Q: The target is a GCN5-related N-acetyl-transferase family protein from Sphingobium.

Target sequence: MDELQNVRDNEGEGRYELEGEGGTAIATYDRRDGALVFTHTQVPKALEGQGIASRLIAGALADVREKGLKVVPLCGFVAGYLDRHPEDQDLLALDAPG

Starting nanobody, numbered sequentially: QVQLVESGGGLVQPGGSLRLSCAASGFTLSDTVMGWFRQDPGKEREFVAALIWDYGITAYADSVKGRFTISRDNAKNTLYLQMNNPKPEDTAVYYCARGTSVLHYRRPEYYDYWGQGTQVTVSS

Computed backbone of the complex, before any changes:
């Protein structure tokens, strides 16, 4: 049940957001031709150590998948997450098998 | 057979400009990540810039951001590196490379084809 995971796509600002106690974690993107280019991820210091960045990226990638989009991870948080989660690497632009 | 041929290297003065070209043949550039790397003798290859061919999405090393521009010409199957305001530390052999990893585009081990290189020398 993911209804408690409130990762939302703020299309007007070009970012995914996840509110927590003491701030909002964000993952900023540029939209390009069927892909989202993730350029910056920001987690408030008050929310560090709570896994909020991983939850934000997981929710963002789930939304990307639902929308039929691909991902270009120029941001270190998103790239690190994908490096650790091979099950989501099919979302990478240039979706190479294996 | 895959070939990457760099050209356009040479001597340039600081503050000038130079454009490198990389002519590609023997493969379809769709679904590729194309990169520019550079290397001094005795040192490891250093990432300069990359371009995801189909999307036109670019990325740069911090040391060249704002000065270098990677671009492509689909009709000519050619990758470019525009080098504006070069500095003496930009002196190196520049290599064009082809890969398929969007995740590891900064790492030379993820590129499977390389050109012969073209020398760029920035006079001091």
């Amino acid at each position: 049940m993911d209804e408690l995971q409130n990762v939302r796509d703020n299309e007007g600002e070009g970012r995914y957001e996840l509110e927590g106690e003491g701030g909002t974690a964000i993952a900023t993107y540029d939209r390009r031709d069927g892909a989202l280019v993730f350029t910056h991820t920001q987690v408030p210091k008050a929310l560090e150590g709570q896994g909020i960045a991983s939850r934000l990226i997981a929710g963002a990638l789930a939304d990307v998948r639902e929308k039929g989009l691909k991902v270009v991870p120029l941001c270190g948080f998103v790239a690190g997450y994908l490096d650790r989660h091979p099950e989501d690497q099919d979302l990478l632009a240039l979706d190479a098998p294996g | 057979q895959v070939q990457l041929v760099e050209s356009g290297g040479g001597l340039v003065q600081p503050g000038g400009s130079l454009r490198l070209s990389c002519a590609a043949s023997g493969f379809t550039l769709s679904d590729t990540v194309m990169g520019w790397f550079r290397q001094d003798p005795g040192k490891e290859r250093e990432f300069v810039a990359a371009l995801i061919w189909d999307y036109g999405i670019t990325a740069y090393a911090d040391s060249v951001k704002g000065r270098f521009t990677i671009s492509r010409d689909n009709a000519k199957n050619t990758l470019y590196l525009q080098m504006n305001n070069p500095k003496p530390e930009d002196t190196a052999v520049y290599y064009c490379a082809r890969g398929t990893s969007v995740l590891h585009y900064r790492r030379p081990e993820y590129y499977d084809y390389w050109g012969q290189g073209t020398q760029v020398t920035v006079s001091s």

A: All the structures and binding effects discussed here are computed predictions, not measurements.

Q: Would T28->S, D31->G and T100->D together be expected to make the nanobody bind worse or better?

A: Far better, by prediction, so this design becomes the parent. In CDR1, position 28 makes no lasting contact either way, while G31 brushes the target's D95 as well as L94. CDR3's position 100 grazes L94 before and after. The binder's V102 gains the target's L92, though its V33 and I52 stop packing against L94. Removing an acid near D95 may help, but no single substitution can take the credit.

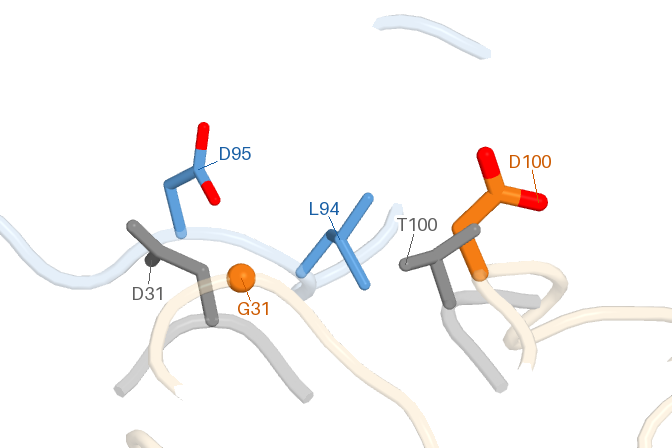
D31->G and T100->D beside the target's L94 and D95, with old side chains gray, new ones orange and target residues blue. Each close-up shows one of several predicted models, with close polar atoms joined by dashes; the description keeps to bonds found in a majority of the models.

Q: Is the design with Y55->V and D100->G a predicted upgrade or downgrade?

A: A large downgrade, with no reliable binding pose. In the parent, CDR2's Y55 lies against the target's A35 and A93 and hydrogen-bonds to the backbone of D95. Valine has neither that reach nor a hydroxyl, a plausible cause, although glycine at 100 could also loosen CDR3.

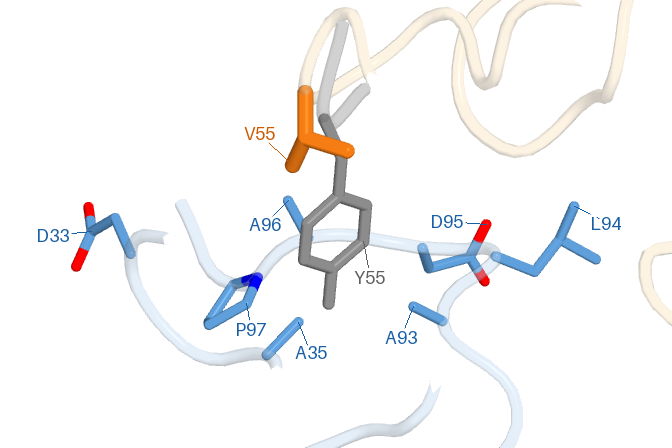
Y55->V laid onto the parent's pose, near the target's A35, A93 and D95.

Q: Do G31->F, D54->M and Y55->V improve predicted binding?

A: No, it is far worse, and the complex cannot be modelled with confidence. The binder again gives up the Y55 ring. It also loses D54's hydrogen bond to the backbone of the target's A96 and puts bulk where G31 had none. The shared valine is a suspect, but is not isolated.

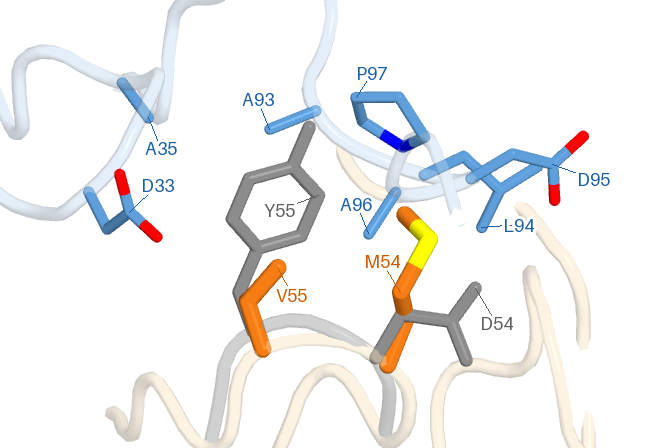
Y55->V and D54->M laid onto the parent's pose, by the target's A35 and A93 to P97.

Q: Does D54->S give the target a stronger predicted partner than the parent?

A: Yes, a stronger one, and it is the new parent. CDR2's D54 hydrogen-bonds to the backbone of the target's A96, but sits close to the like charge of D95. Serine loses that bond yet still rests against A96, and the binder's Y55 picks up P97. Relief from repulsion by a small, neutral side chain probably outweighs the lost bond.

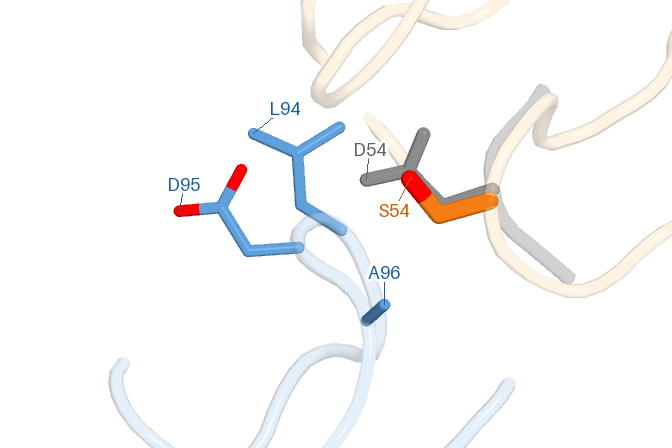
D54->S beside the target's L94, D95 and A96.

Q: Would H104->W with Y105->W make modelled binding worse or better?

A: Worse. In CDR3, H104 lightly touches the target's helix residue D83, whereas W104 leans on A79. W105 keeps the tyrosine's contact with the target's L74 and adds V72. More contact does not mean a better fit, and the contacts alone do not explain this loss.

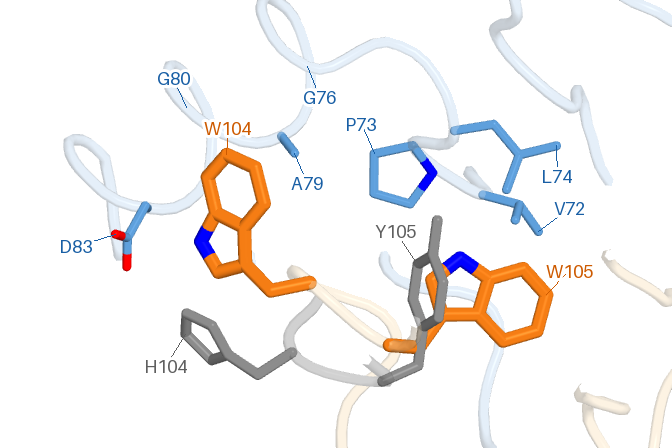
H104->W and Y105->W near the target's V72, L74, A79 and D83.

Q: Is Y105->M alone an upgrade or a downgrade in the predictions?

A: Neither; it is about level, and the parent stays. The tyrosine sits firmly against the target's L74, while methionine only skims V72 and L74. A flexible, nonpolar chain apparently serves about as well on these hydrophobic residues.

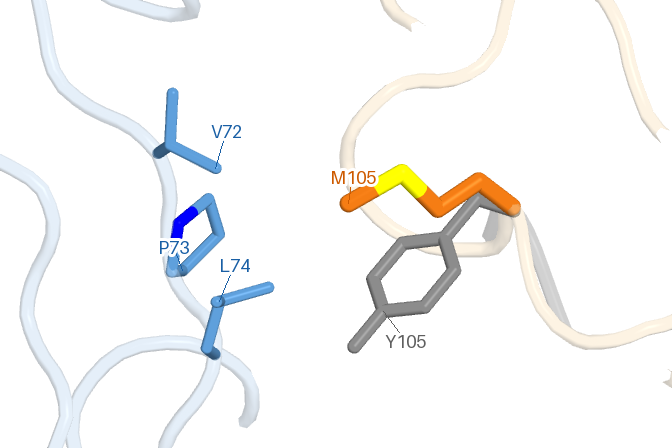
Y105->M beside the target's V72, P73 and L74.

Q: Do I52->L and I57->V raise predicted affinity?

A: No, it falls. In CDR2, L52 keeps the target's V72 and adds L94. The shorter V57 holds R32 and V37 but no longer reaches V72, and the binder's Y55 loses its packing against L94. The isoleucines may fill this strand surface better, though their contributions cannot be separated.

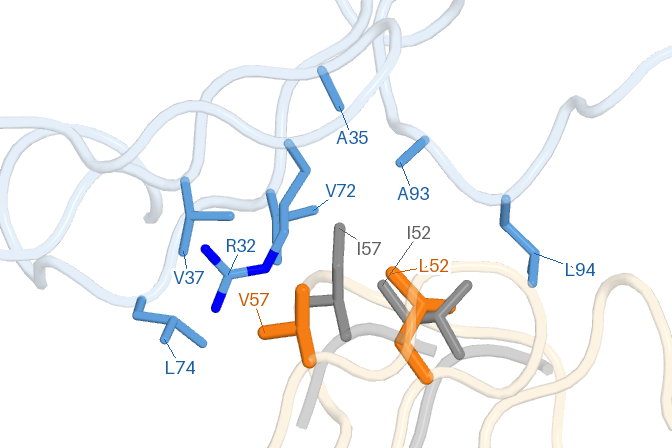
I52->L and I57->V near the target's R32, V37, V72 and L94.

Q: Is a stronger partner expected from S30->D, G31->N and D100->T?

A: No, a weaker one. The binder's D30 now grazes the target's L94, N31 adds a light touch on A96 to those on L94 and D95, and position 100 still brushes L94. Such faint contacts explain little, though a new acid near the loop carrying D95 could be unfavorable.

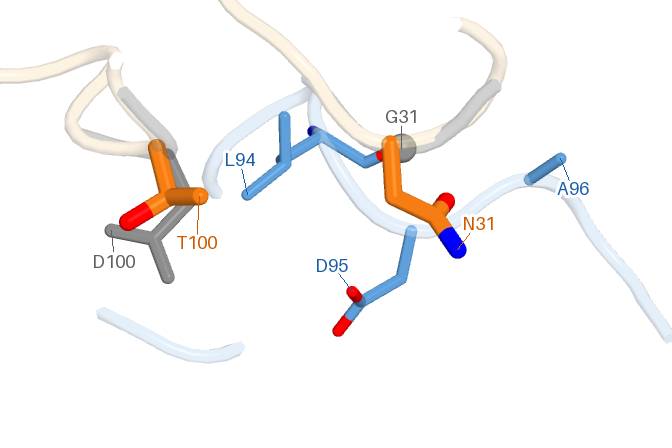
G31->N and D100->T beside the target's L94, D95 and A96.

Q: Would I52->K, I57->Q and D100->I be predicted to bind worse or better?

A: Far worse, without a dependable pose. Both of the parent's isoleucines cover the target's V72, and I57 also meets R32 and V37. Burying charged or polar groups against those valines is probably costly, and the substitution at 100 may add to it.

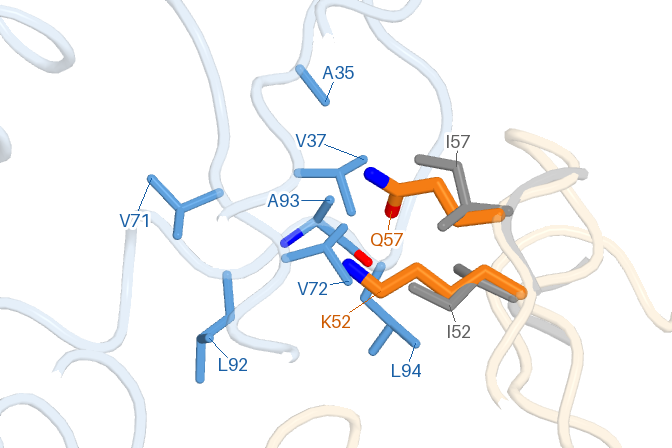
I52->K and I57->Q laid onto the parent's pose, near the target's V37, V72 and L94.

Q: Are V33->T, I52->R and Y55->F a computed upgrade or downgrade?

A: A large downgrade; no convincing complex emerges. Arginine brings a charge to the binder position that covers the target's V72. Phenylalanine keeps the ring that spans the target's A35 and A93 to P97, but cannot make a side-chain hydrogen bond to D95's backbone. Either could matter, as could threonine replacing a valine that grazes L94.

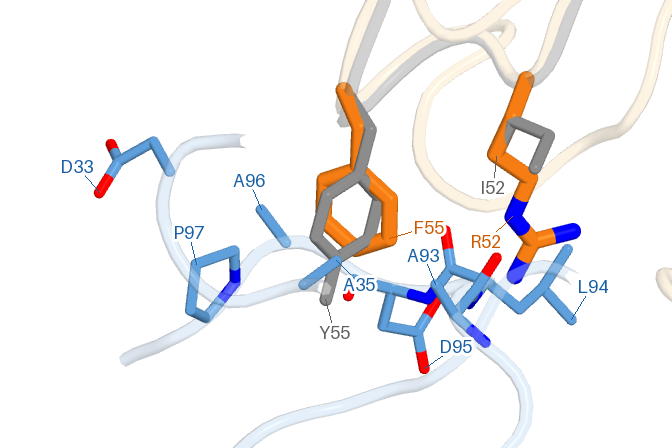
Y55->F and I52->R laid onto the parent's pose, by the target's A35 and A93 to P97.

Q: Do L103->I and Y105->F improve binding in the model?

A: Yes, and both pass into the new parent. CDR3's I103 keeps the leucine's contacts with the target's helix residues A79, L82 and D83, and adds L92. F105 sits on L74 as tyrosine does. Isoleucine's branching may fit better, and phenylalanine may suit a nonpolar neighbor, but this pair cannot apportion the gain.

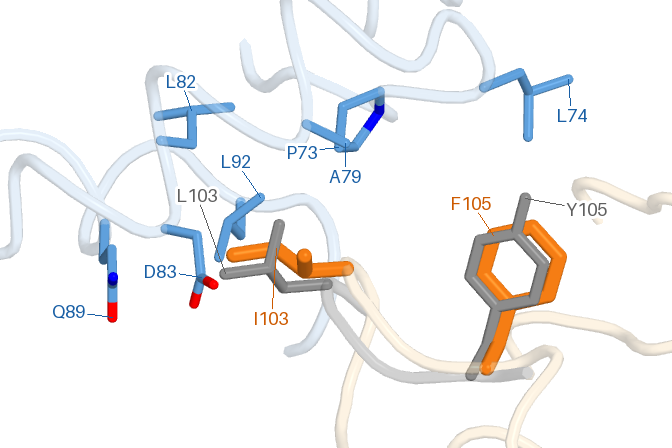
L103->I and Y105->F near the target's L74, A79, L82, D83 and L92.

Q: Do I57->L, D100->E and I103->L give the target a stronger predicted partner?

A: No, a far weaker one, with no trustworthy pose. The substitutions look conservative, but reshape three contacts at once: the binder's I57 on the target's strands, I103 on its helix, and D100, now packed against L94. Leucine at 103 is compatible with earlier parents, so it is unlikely to be the whole cause.

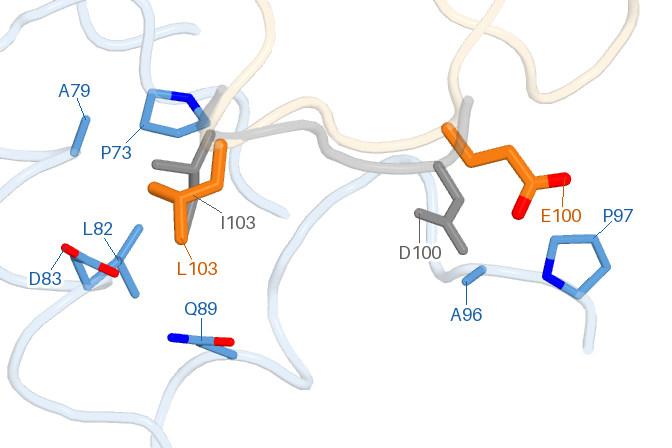
I103->L and D100->E with the target's A79, L82, D83, A96 and P97.

Q: Would G31->D with V102->I be expected to bind worse or better?

A: Far worse; the predictions settle on no pose. CDR3's V102 nestles among the target's V72, L92 and L94, where an extra carbon may not fit. D31 returns an acid near the target's D95, but the starting design docks with it, which points tentatively toward crowding at 102.

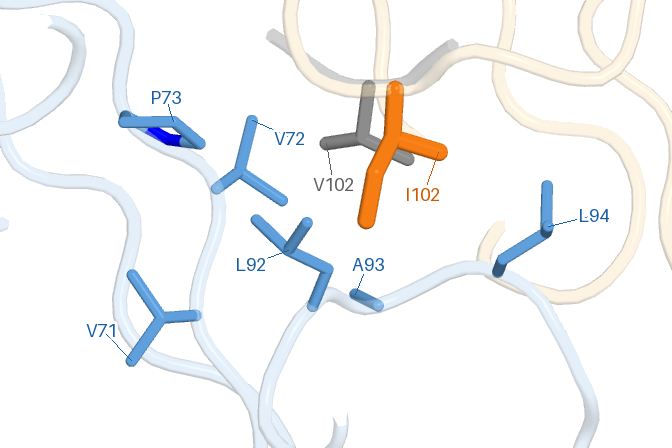
V102->I laid onto the parent's pose, among the target's V72, L92 and L94.

Q: Is the design with S101->D, I103->L and R107->G a predicted upgrade or downgrade?

A: A large downgrade, with its placement uncertain. The binder's S101 and R107 make no consistent target contact, and leucine at 103 is workable in earlier designs, so contacts explain little. The substitutions may disturb CDR3's shape, or make it too negative for a site containing the target's D83 and D95.

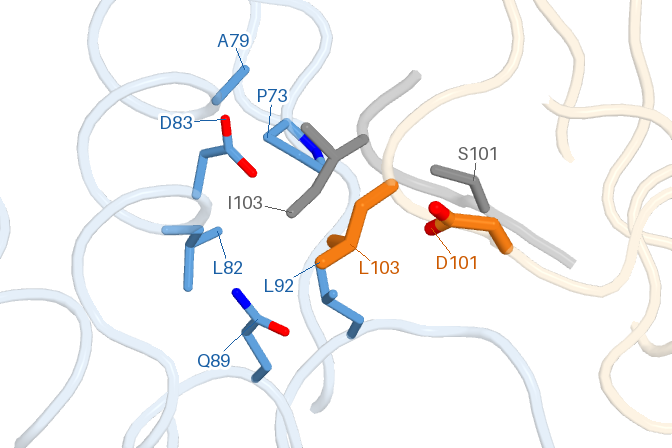
I103->L and S101->D laid onto the parent's pose, near the target's A79, L82, D83 and L92.

Q: Do T32->N and I52->G increase modelled affinity?

A: No, it drops sharply, and the nanobody docks differently. CDR1's N32 loses the threonine's light touch on the target's L94. G52 has no side chain to cover V72 and only brushes L94. Removing that hydrophobic support plausibly lets the binder shift.

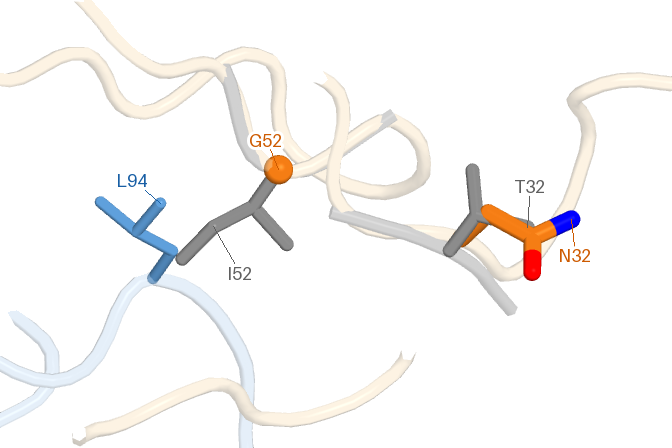
I52->G and T32->N near the target's L94, with the parent laid onto the new pose.

Q: Does F105->Y alone give a stronger partner in the predictions?

A: No, a weaker one. Both rings lie against the target's L74, and the binder's I103 even gains Q89. Only the hydroxyl differs, so phenylalanine itself is favored, perhaps because the polar group is poorly accommodated here. Methionine's earlier tie with tyrosine could mean that it avoids that cost but packs more loosely.

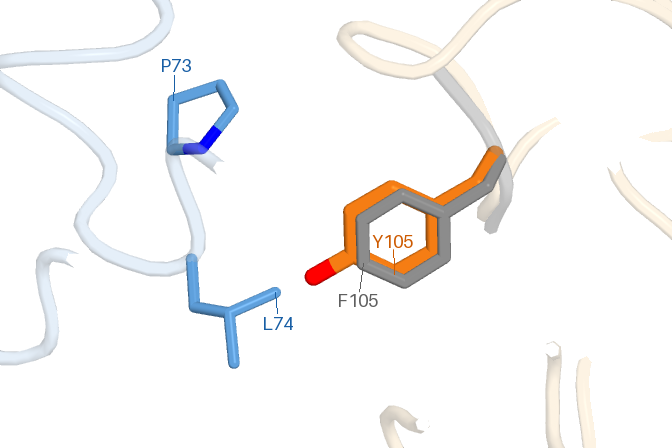
F105->Y beside the target's P73 and L74.

Q: Would G31->P and I57->N make predicted binding worse or better?

A: Far worse, leaving no credible pose. Asparagine puts a short polar group where the binder's I57 covers the target's R32, V37 and V72. Proline also restricts CDR1's backbone where glycine allows freedom. Either might be responsible.

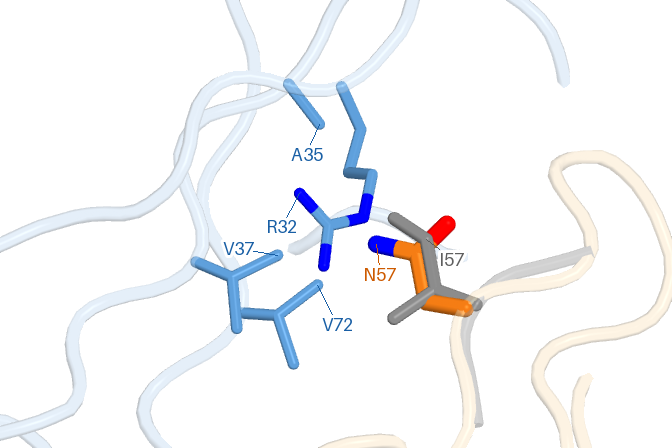
I57->N laid onto the parent's pose, near the target's R32, V37 and V72.

Q: Are D100->S, I103->R and R106->E an upgrade or a downgrade by prediction?

A: A large downgrade, with no well-defined complex. Arginine at 103 might seem to suit the target's D83, but the isoleucine also packs with A79, L82 and L92, probably poor surroundings for a charge. The binder also alters D100's contact with L94 and reverses the charge at 106, which grazes L74.

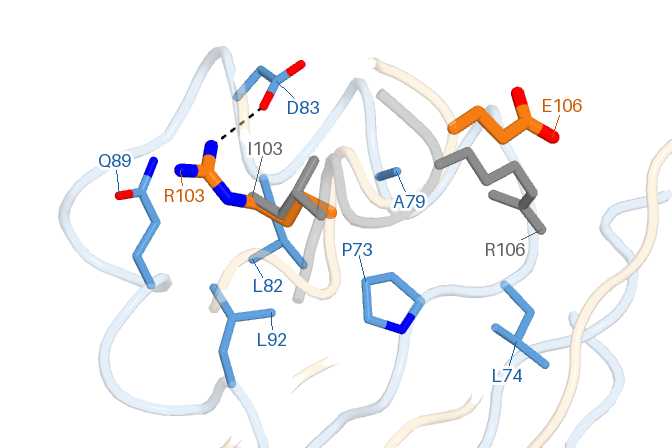
I103->R and R106->E near the target's L74, A79, L82, D83 and L92.

Q: Do G31->I, S54->I and I103->N improve predicted binding?

A: No, it is far worse, and no pose is secure. Asparagine takes away the binder's hydrophobic contact with the target's helix and L92, while the two new isoleucines may crowd the loop from L94 to A96. Their separate effects are unknown.

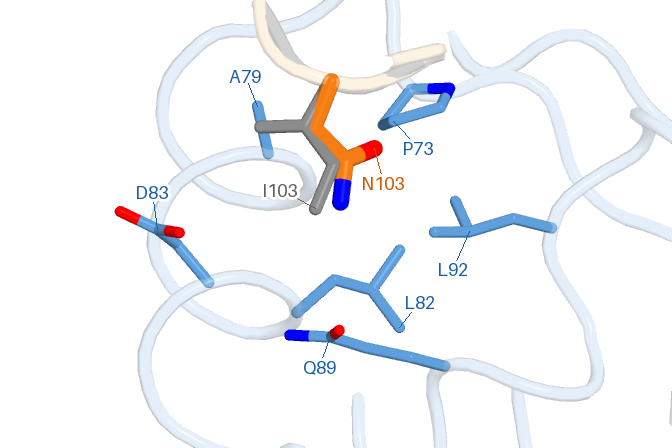
I103->N laid onto the parent's pose, near the target's A79, L82, D83 and L92.

Q: Which design comes out best overall?

A: The one carrying T28->S, D31->G, D54->S, T100->D, L103->I and Y105->F. It is predicted to bind far better than the start, through a confidently modelled interface.

Final sequence: QVQLVESGGGLVQPGGSLRLSCAASGFSLSGTVMGWFRQDPGKEREFVAALIWSYGITAYADSVKGRFTISRDNAKNTLYLQMNNPKPEDTAVYYCARGDSVIHFRRPEYYDYWGQGTQVTVSS

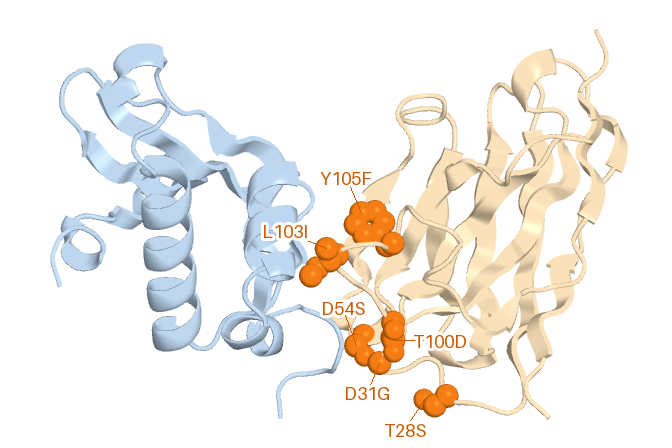
The whole final complex, with the target pale blue, the binder pale orange and side chains that differ from the start as orange spheres.

Q: What does this target want from a binder?

A: The predictions favor closely fitted hydrophobic side chains in CDR2 and CDR3. In CDR2, I52 and I57 cover the target's V72, with I57 extending to R32 and V37. Y55 spreads over A35, K70 and the loop from A93 to P97, hydrogen-bonding to D95's backbone. Position 54, against A96, does better with small, neutral serine than with aspartate.

In CDR3, the predictions favor compact V102 among the target's V72, L92 and L94, branched I103 against the helix and L92, and phenylalanine over tyrosine at 105, on L74. The binder's H104 hydrogen-bonds to the target's D83, and its D100 rests on L94. The best design also keeps glycine at CDR1's position 31.

The predictions argue against an acid beside the target's D95, charged or polar residues at binder positions 52, 57 and 103, loss of Y55, and added bulk at 31, 102 or 104. Only the preferences at 54 and 105 rest on single substitutions; the others are inferred from combinations and are less certain.